Biochemist: The target is the glycerol-3-phosphate responsive antiterminator from Enterobacteriaceae: MPLLHLLRQNPVIAAVKDNASLQLAIDSECQFISVLYGNICTISNIVKKIKNAGKYAFIHVDLLEGASNKEVVIQFLKLVTEADGIISTKASMLKAARAEVFFCIHHLFIVDSISFHNIDK

The starting design is a 94-residue minibinder: MSEEDYEAEILIAFIDPDYTHTLVPSEDEEAIERFIEEVEEKGYRLAAYVYDEREGVPYMIEIPRVARTRRQARRYVRILERAARELIRRLAAQ

Backbone model:
């Protein structure tokens, strides 16, 4: 509910793949930044830069290098970052993220009927 | 409750080459058409954000191809709207 309201008020999301695009996004008027890069050693600093700019930070956990594909990674991210939300293609990761009171975005691609079956789970 | 009482929202996202997502309510046909008119100059990827009030978790459904013509963009919007409605139906059946 709060996330939908925020997205309607600020309907532009910058997705960033490197430090240069991160800085451009921070310097822009976008209020939402999705982080599509980084590793377990760098993610805290990346998120800190976003939060210091007064913006919402979302981490695409599937793309985080060095992070295991286990739910404990969500607990780690809650402890070491002030990120606002988690993006994942995996329902189990999002269930863990909801338990840690993250905003969540479930990412799907339209090329695979199997993806629709996994939604039913 | 019937599926007709189920609250869900569909936002069409136009994703530019710099990966910026601009979200437009699916019912705002004029705004969607304005973005479609720009597609031959900019090229957009398209996605749908689908919000499920029961779960509180938005889904983002993406077509991983760039639309380069108005016809492609209109087709992708229709595909996304159908996929979003099907997702809503499946969630409501849970």
């Amino acid at each position: 509910m709060p996330l939908l309201h925020l997205l309607r008020q600020n309907p532009v999301i910058a997705a960033v793949k490197d430090n240069a695009s991160l800085q451009l996004a921070i310097d822009s008027e976008c209020q939402f930044i999705s982080v599509l890069y980084g590793n377990i050693c760098t993610i805290s600093n990346i998120v800190k830069k976003i939060k210091n700019a007064g913006k919402y930070a979302f981490i695409h956990v599937d793309l985080l290098e060095g992070a295991s594909n286990k739910e404990v990674v969500i607990q780690f991210l809650k402890l070491v970052t002030e990120a606002d939300g988690i993006i994942s293609t995996k329902a189990s990761m999002l269930k863990a993220a909801r338990a840690e009171v993250f905003f969540c975005i479930h990412h799907l691609f339209i090329v695979d009927s199997i993806s629709f079956h996994n939604i039913d789970k | 409750m019937s599926e007709e009482d189920y609250e869900a929202e569909i936002l069409i996202a136009f994703i530019d080459p710099d990966y910026t997502h601009t979200l437009v309510p699916s019912e705002d046909e004029e705004a969607i058409e304005r973005f479609i008119e720009e597609v031959e100059e900019k090229g957009y990827r398209l996605a749908a954000y689908v919000y499920d009030e029961r779960e509180g978790v938005p889904y983002m459904i993406e077509i991983p191809r760039v639309a380069r013509t108005r016809r492609q963009a209109r087709r992708y919007v229709r595909i996304l709207e159908r996929a979003a409605r099907e997702l809503i139906r499946r969630l409501a059946a849970q």

Where do they meet?

Structural biologist: Binder strand 4 pairs with the target strand from H106 to I110, and binder strand 2 runs along target P11 and I13. A target helix adds L3, L4, L7 and R8. Every structure and effect here is predicted; none is measured.

Biochemist: Take the best design so far as the template. What does Y19G do?

Structural biologist: Predicted binding is much stronger, and this variant becomes the template. The strand 2 tyrosine rests against target A15 and K17. Glycine gives up that packing but forms a backbone hydrogen bond with A15, so extended strand pairing probably explains the gain.

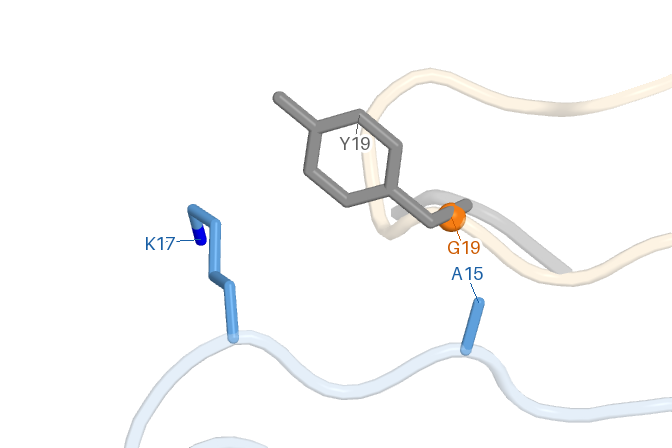
Y19G near target A15 and K17, with the old side chain gray, the new residue orange and target residues blue. Dashes in these pictures mark polar contacts in a single prediction; the text counts only contacts that most of the models share.

Biochemist: And R75S, in helix 2?

Structural biologist: The prediction is essentially unchanged, so the template stays. Neither arginine nor serine makes a lasting contact with the target.

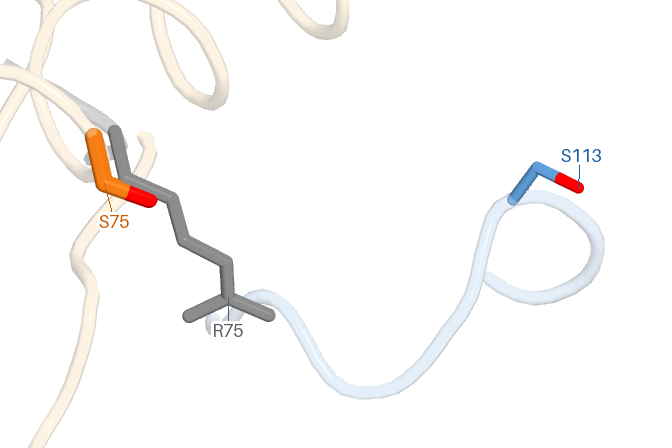
R75S, shown with target S113.

Biochemist: What about M60V, in strand 4?

Structural biologist: The modelled interaction gets much weaker. Valine keeps the backbone bonds to target H106 and L108, still touches H107 and adds I105, while binder L23 loses contact with target I13. A branched side chain may fit less well, but the contacts give no clear explanation.

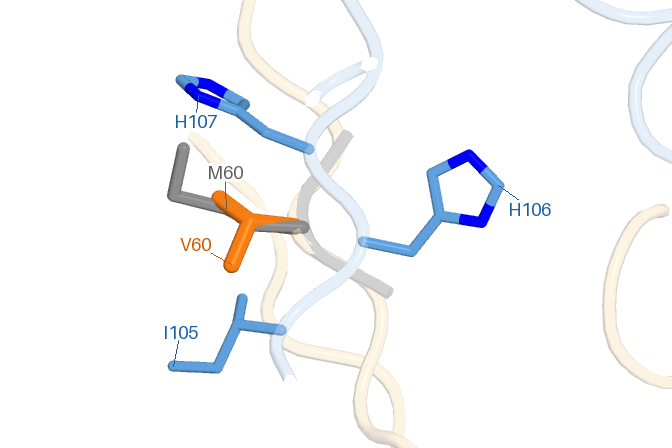
M60V beside target I105, H106 and H107.

Biochemist: How does Y51E fare?

Structural biologist: It is favored by the calculation and joins the template. In strand 3, tyrosine lies against target M1 and L4. Glutamate retains the L4 contact and hydrogen bonds to that residue's backbone. A carboxylate plausibly suits the exposed backbone amides at the start of a helix.

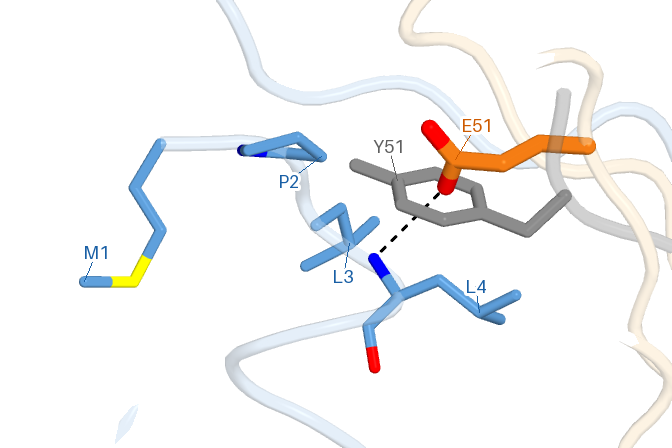
Y51E with target M1, P2, L3 and L4.

Biochemist: What happens with I79T?

Structural biologist: Predicted binding stays about level, and isoleucine remains. It reaches from helix 2 to target I110, which threonine only grazes, so this contact seems dispensable.

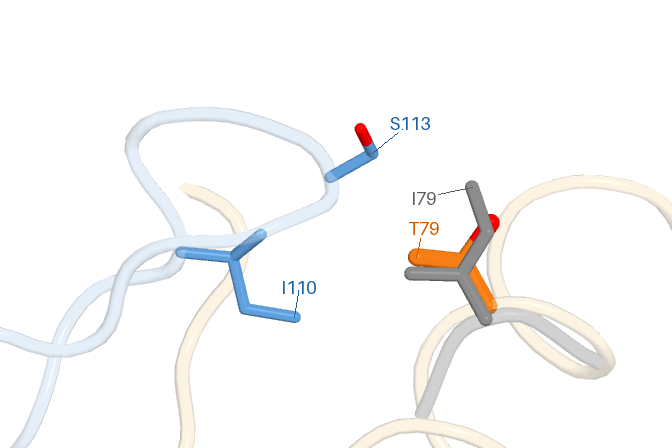
I79T near target I110 and S113.

Biochemist: And L23R, in strand 2?

Structural biologist: The calculation strongly disfavors it. Arginine preserves leucine's contacts with target L7, P11 and I13 and adds hydrogen bonds to the target backbone. Binder E51 and E53 gain salt bridges to target R8, but binder L11 and Y49 lose packing against the target helix. A charge in this hydrophobic patch probably costs more than the new polar contacts return.

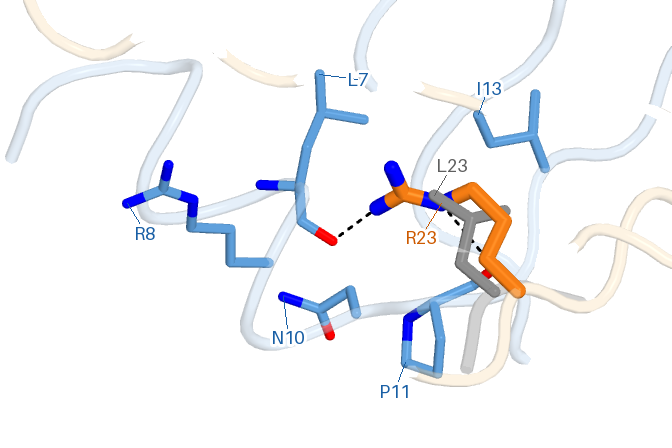
L23R among target L7, R8, P11 and I13.

Biochemist: What does Y59F do?

Structural biologist: The modelled interaction holds steady, and the template is unchanged. Either ring on strand 4 lies against target H106 and L108, suggesting that the hydroxyl contributes little.

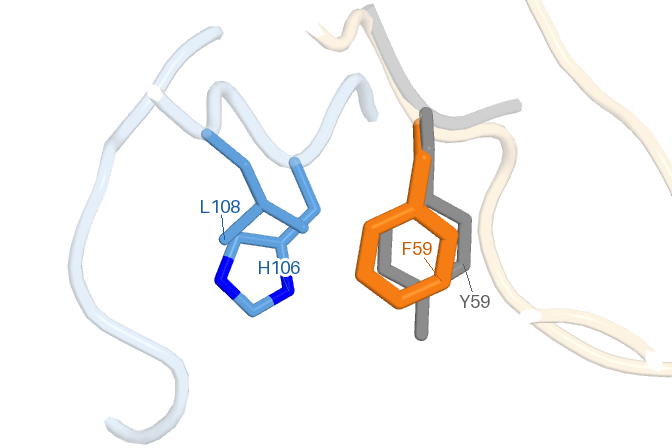
Y59F beside target H106 and L108.

Biochemist: Further along that strand, E62V?

Structural biologist: Predicted binding is much weaker. Valine maintains the backbone bonds to target L108 and I110 and touches H107 and F109, but cannot replace glutamate's hydrogen bond to H107. Binder P64 also loses contact with target F109. Either loss could contribute.

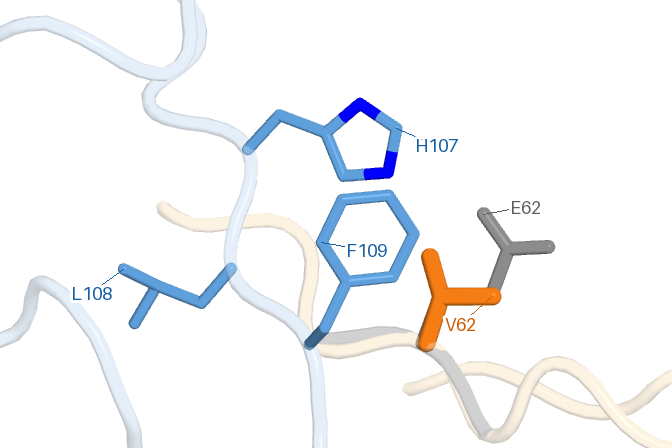
E62V with target H107, L108 and F109.

Biochemist: How about L23P?

Structural biologist: This variant is heavily disfavored by the calculation. Leucine's packing against target L7, P11 and I13 shrinks to a glancing touch on P11, and the backbone bond to P11 disappears. Proline has no amide hydrogen to donate, so it likely damages pairing as well as packing.

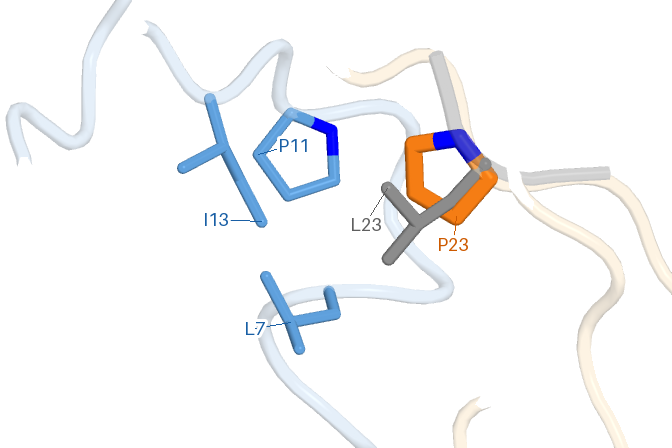
L23P near target L7, P11 and I13.

Biochemist: And E62D?

Structural biologist: The calculation shows no real preference, so glutamate stays. Aspartate is shorter but still hydrogen bonds to target H107, with the backbone pairing intact. Set beside valine, this suggests that the carboxylate matters more than its reach.

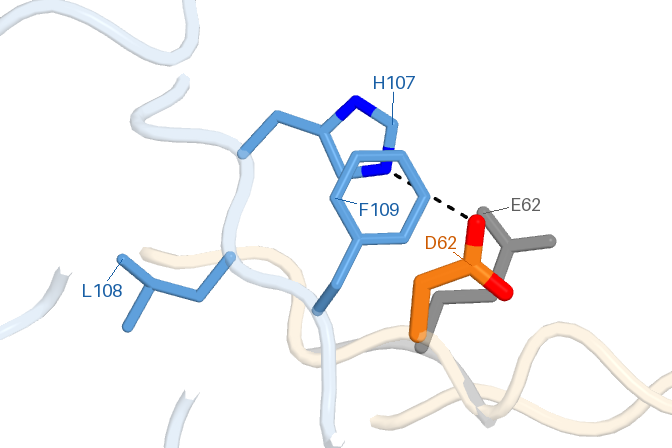
E62D with target H107, L108 and F109.

Biochemist: What comes of V57L?

Structural biologist: Predicted binding is about the same, and valine is retained. On strand 4 it touches target R98 and C104, whereas leucine touches only R98. Binder L23 also loses target I13, so that loss alone is unlikely to explain M60V.

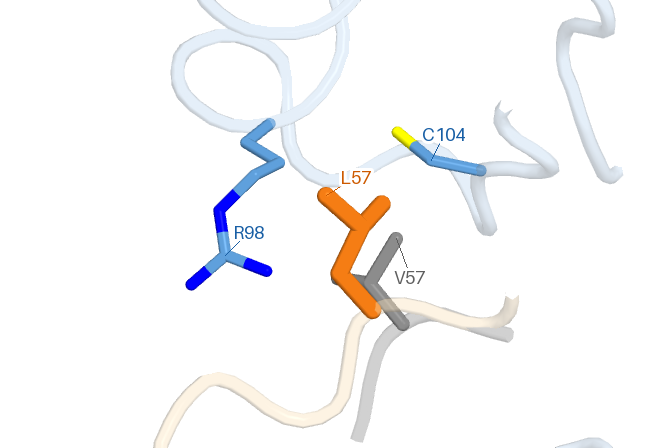
V57L beside target R98 and C104.

Biochemist: What does G19W do?

Structural biologist: The modelled interaction hardly changes, and glycine stays. Tryptophan contacts target A15 and K17 as tyrosine does, yet keeps the backbone bond to A15. That bond, rather than small size, appears to be what this position needs.

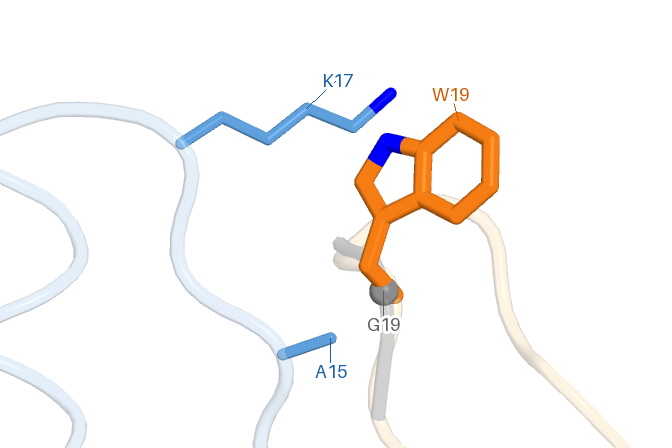
G19W near target A15 and K17.

Biochemist: How does E62Y fare?

Structural biologist: The modelled interaction gets far weaker. Backbone pairing and this residue's contact with target F109 survive, but the hydrogen bond to target H107 goes, as does binder P64's contact with F109. Valine shares both losses, which strengthens the case for an acidic side chain.

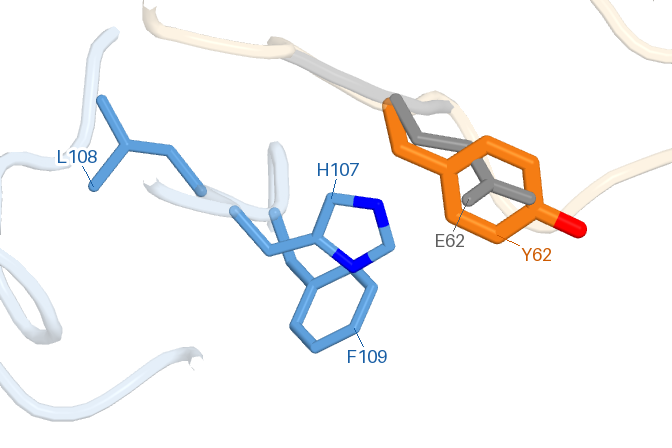
E62Y with target H107, L108 and F109.

Biochemist: And R82W, in helix 2?

Structural biologist: It is neutral in the calculation and is not carried forward. Neither side chain engages the target consistently.

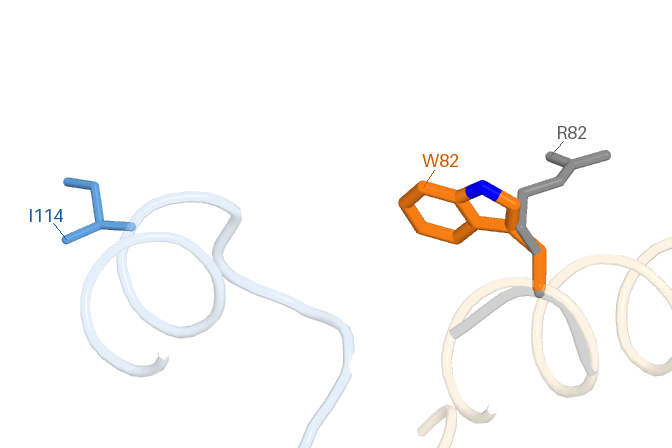
R82W, shown with target I114.

Biochemist: In the same helix, L80V?

Structural biologist: Predicted binding is similar, leaving the template as it is. Both leucine and valine merely brush target I110, so there seems little to lose.

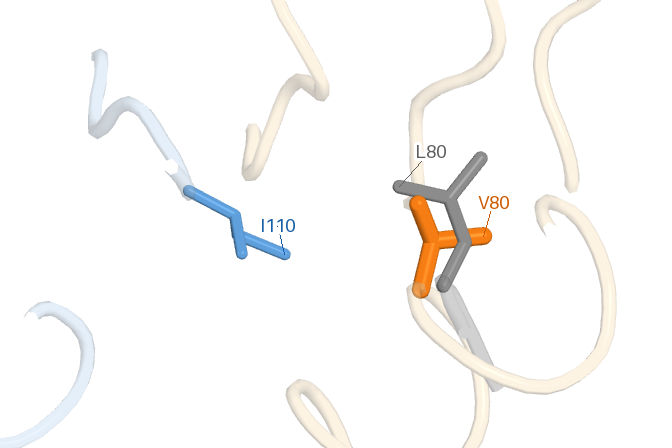
L80V near target I110.

Biochemist: What about L11G, in strand 1?

Structural biologist: Predicted binding is far weaker. Leucine sits against target L4 and R8, while glycine scarcely reaches R8, and binder L23 loses target I13 too. Removing the side chain probably uncovers the target helix, and glycine may also loosen the binder's sheet.

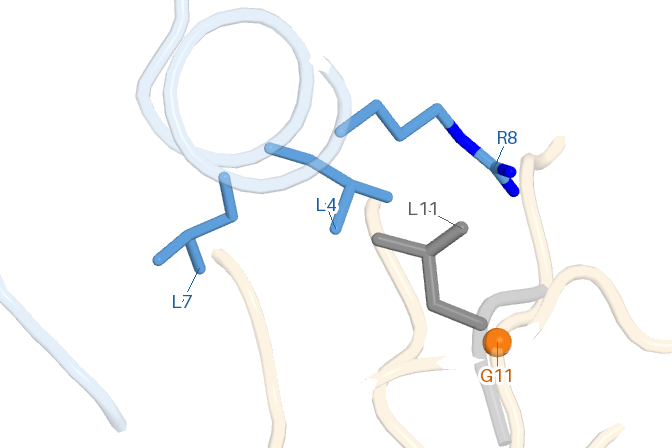
L11G with target L4, L7 and R8.

Biochemist: And E9K, in the nearby loop?

Structural biologist: The calculation rates it about equal, so glutamate remains. Its salt bridge to target R8 is lost, and lysine only skims L4 and R8. That charge pair apparently adds little.

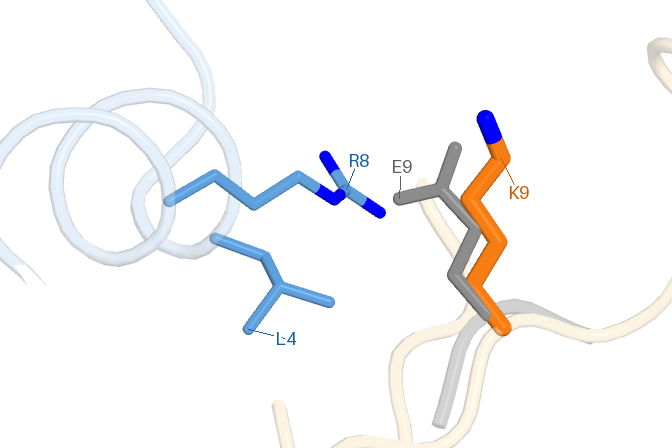
E9K near target L4 and R8.

Biochemist: What does P58L do?

Structural biologist: The modelled interaction gets much stronger, and the mutation enters the template. In strand 4, proline touches target L3 and makes a backbone bond with H106. Leucine keeps both, reaches target L4 and I105, and adds a backbone bond with C104. Elsewhere, binder E55 gains a salt bridge to target R98, and binder Y49 loses target L7. The likely benefit is twofold: a free amide extends the pairing, and a larger side chain covers more hydrophobic surface.

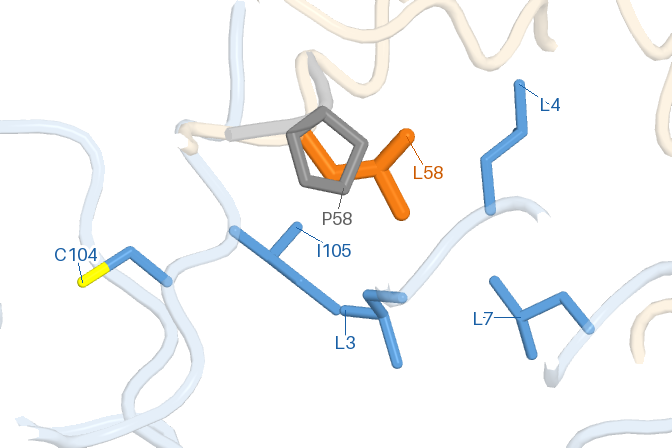
P58L among target L3, L4, L7, C104 and I105.

Biochemist: Which variant ranks highest overall?

Structural biologist: Y19G/Y51E/P58L, with much stronger predicted binding than the start: MSEEDYEAEILIAFIDPDGTHTLVPSEDEEAIERFIEEVEEKGYRLAAYVEDEREGVLYMIEIPRVARTRRQARRYVRILERAARELIRRLAAQ

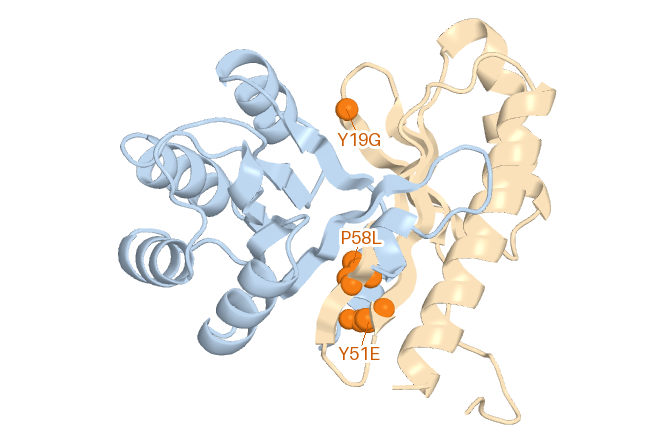
The final complex, with the target pale blue, the binder pale orange and side chains that differ from the start as orange spheres.

Biochemist: So what does this target want from a binder?

Structural biologist: The predictions favor extended backbone pairing on two edges: binder positions 19, 21 and 23 with target A15, I13 and P11, and binder positions 58, 60 and 62 with the target strand from C104 to I110. At binder position 19, glycine and tryptophan both allow that pairing.

For the binder's other side chains, they favor leucines at 11, 23 and 58 against the hydrophobic surface of the target helix and strands, methionine at 60, glutamate at 51 by the start of the target helix, and either acidic residue at 62 to hydrogen bond with target H107. Binder positions 9, 57, 59, 75, 79, 80 and 82 tolerate the substitutions tried. The calculation disfavors proline at 23 or 58, arginine at 23, glycine at 11, tyrosine at 19, valine at 60, and valine or tyrosine at 62.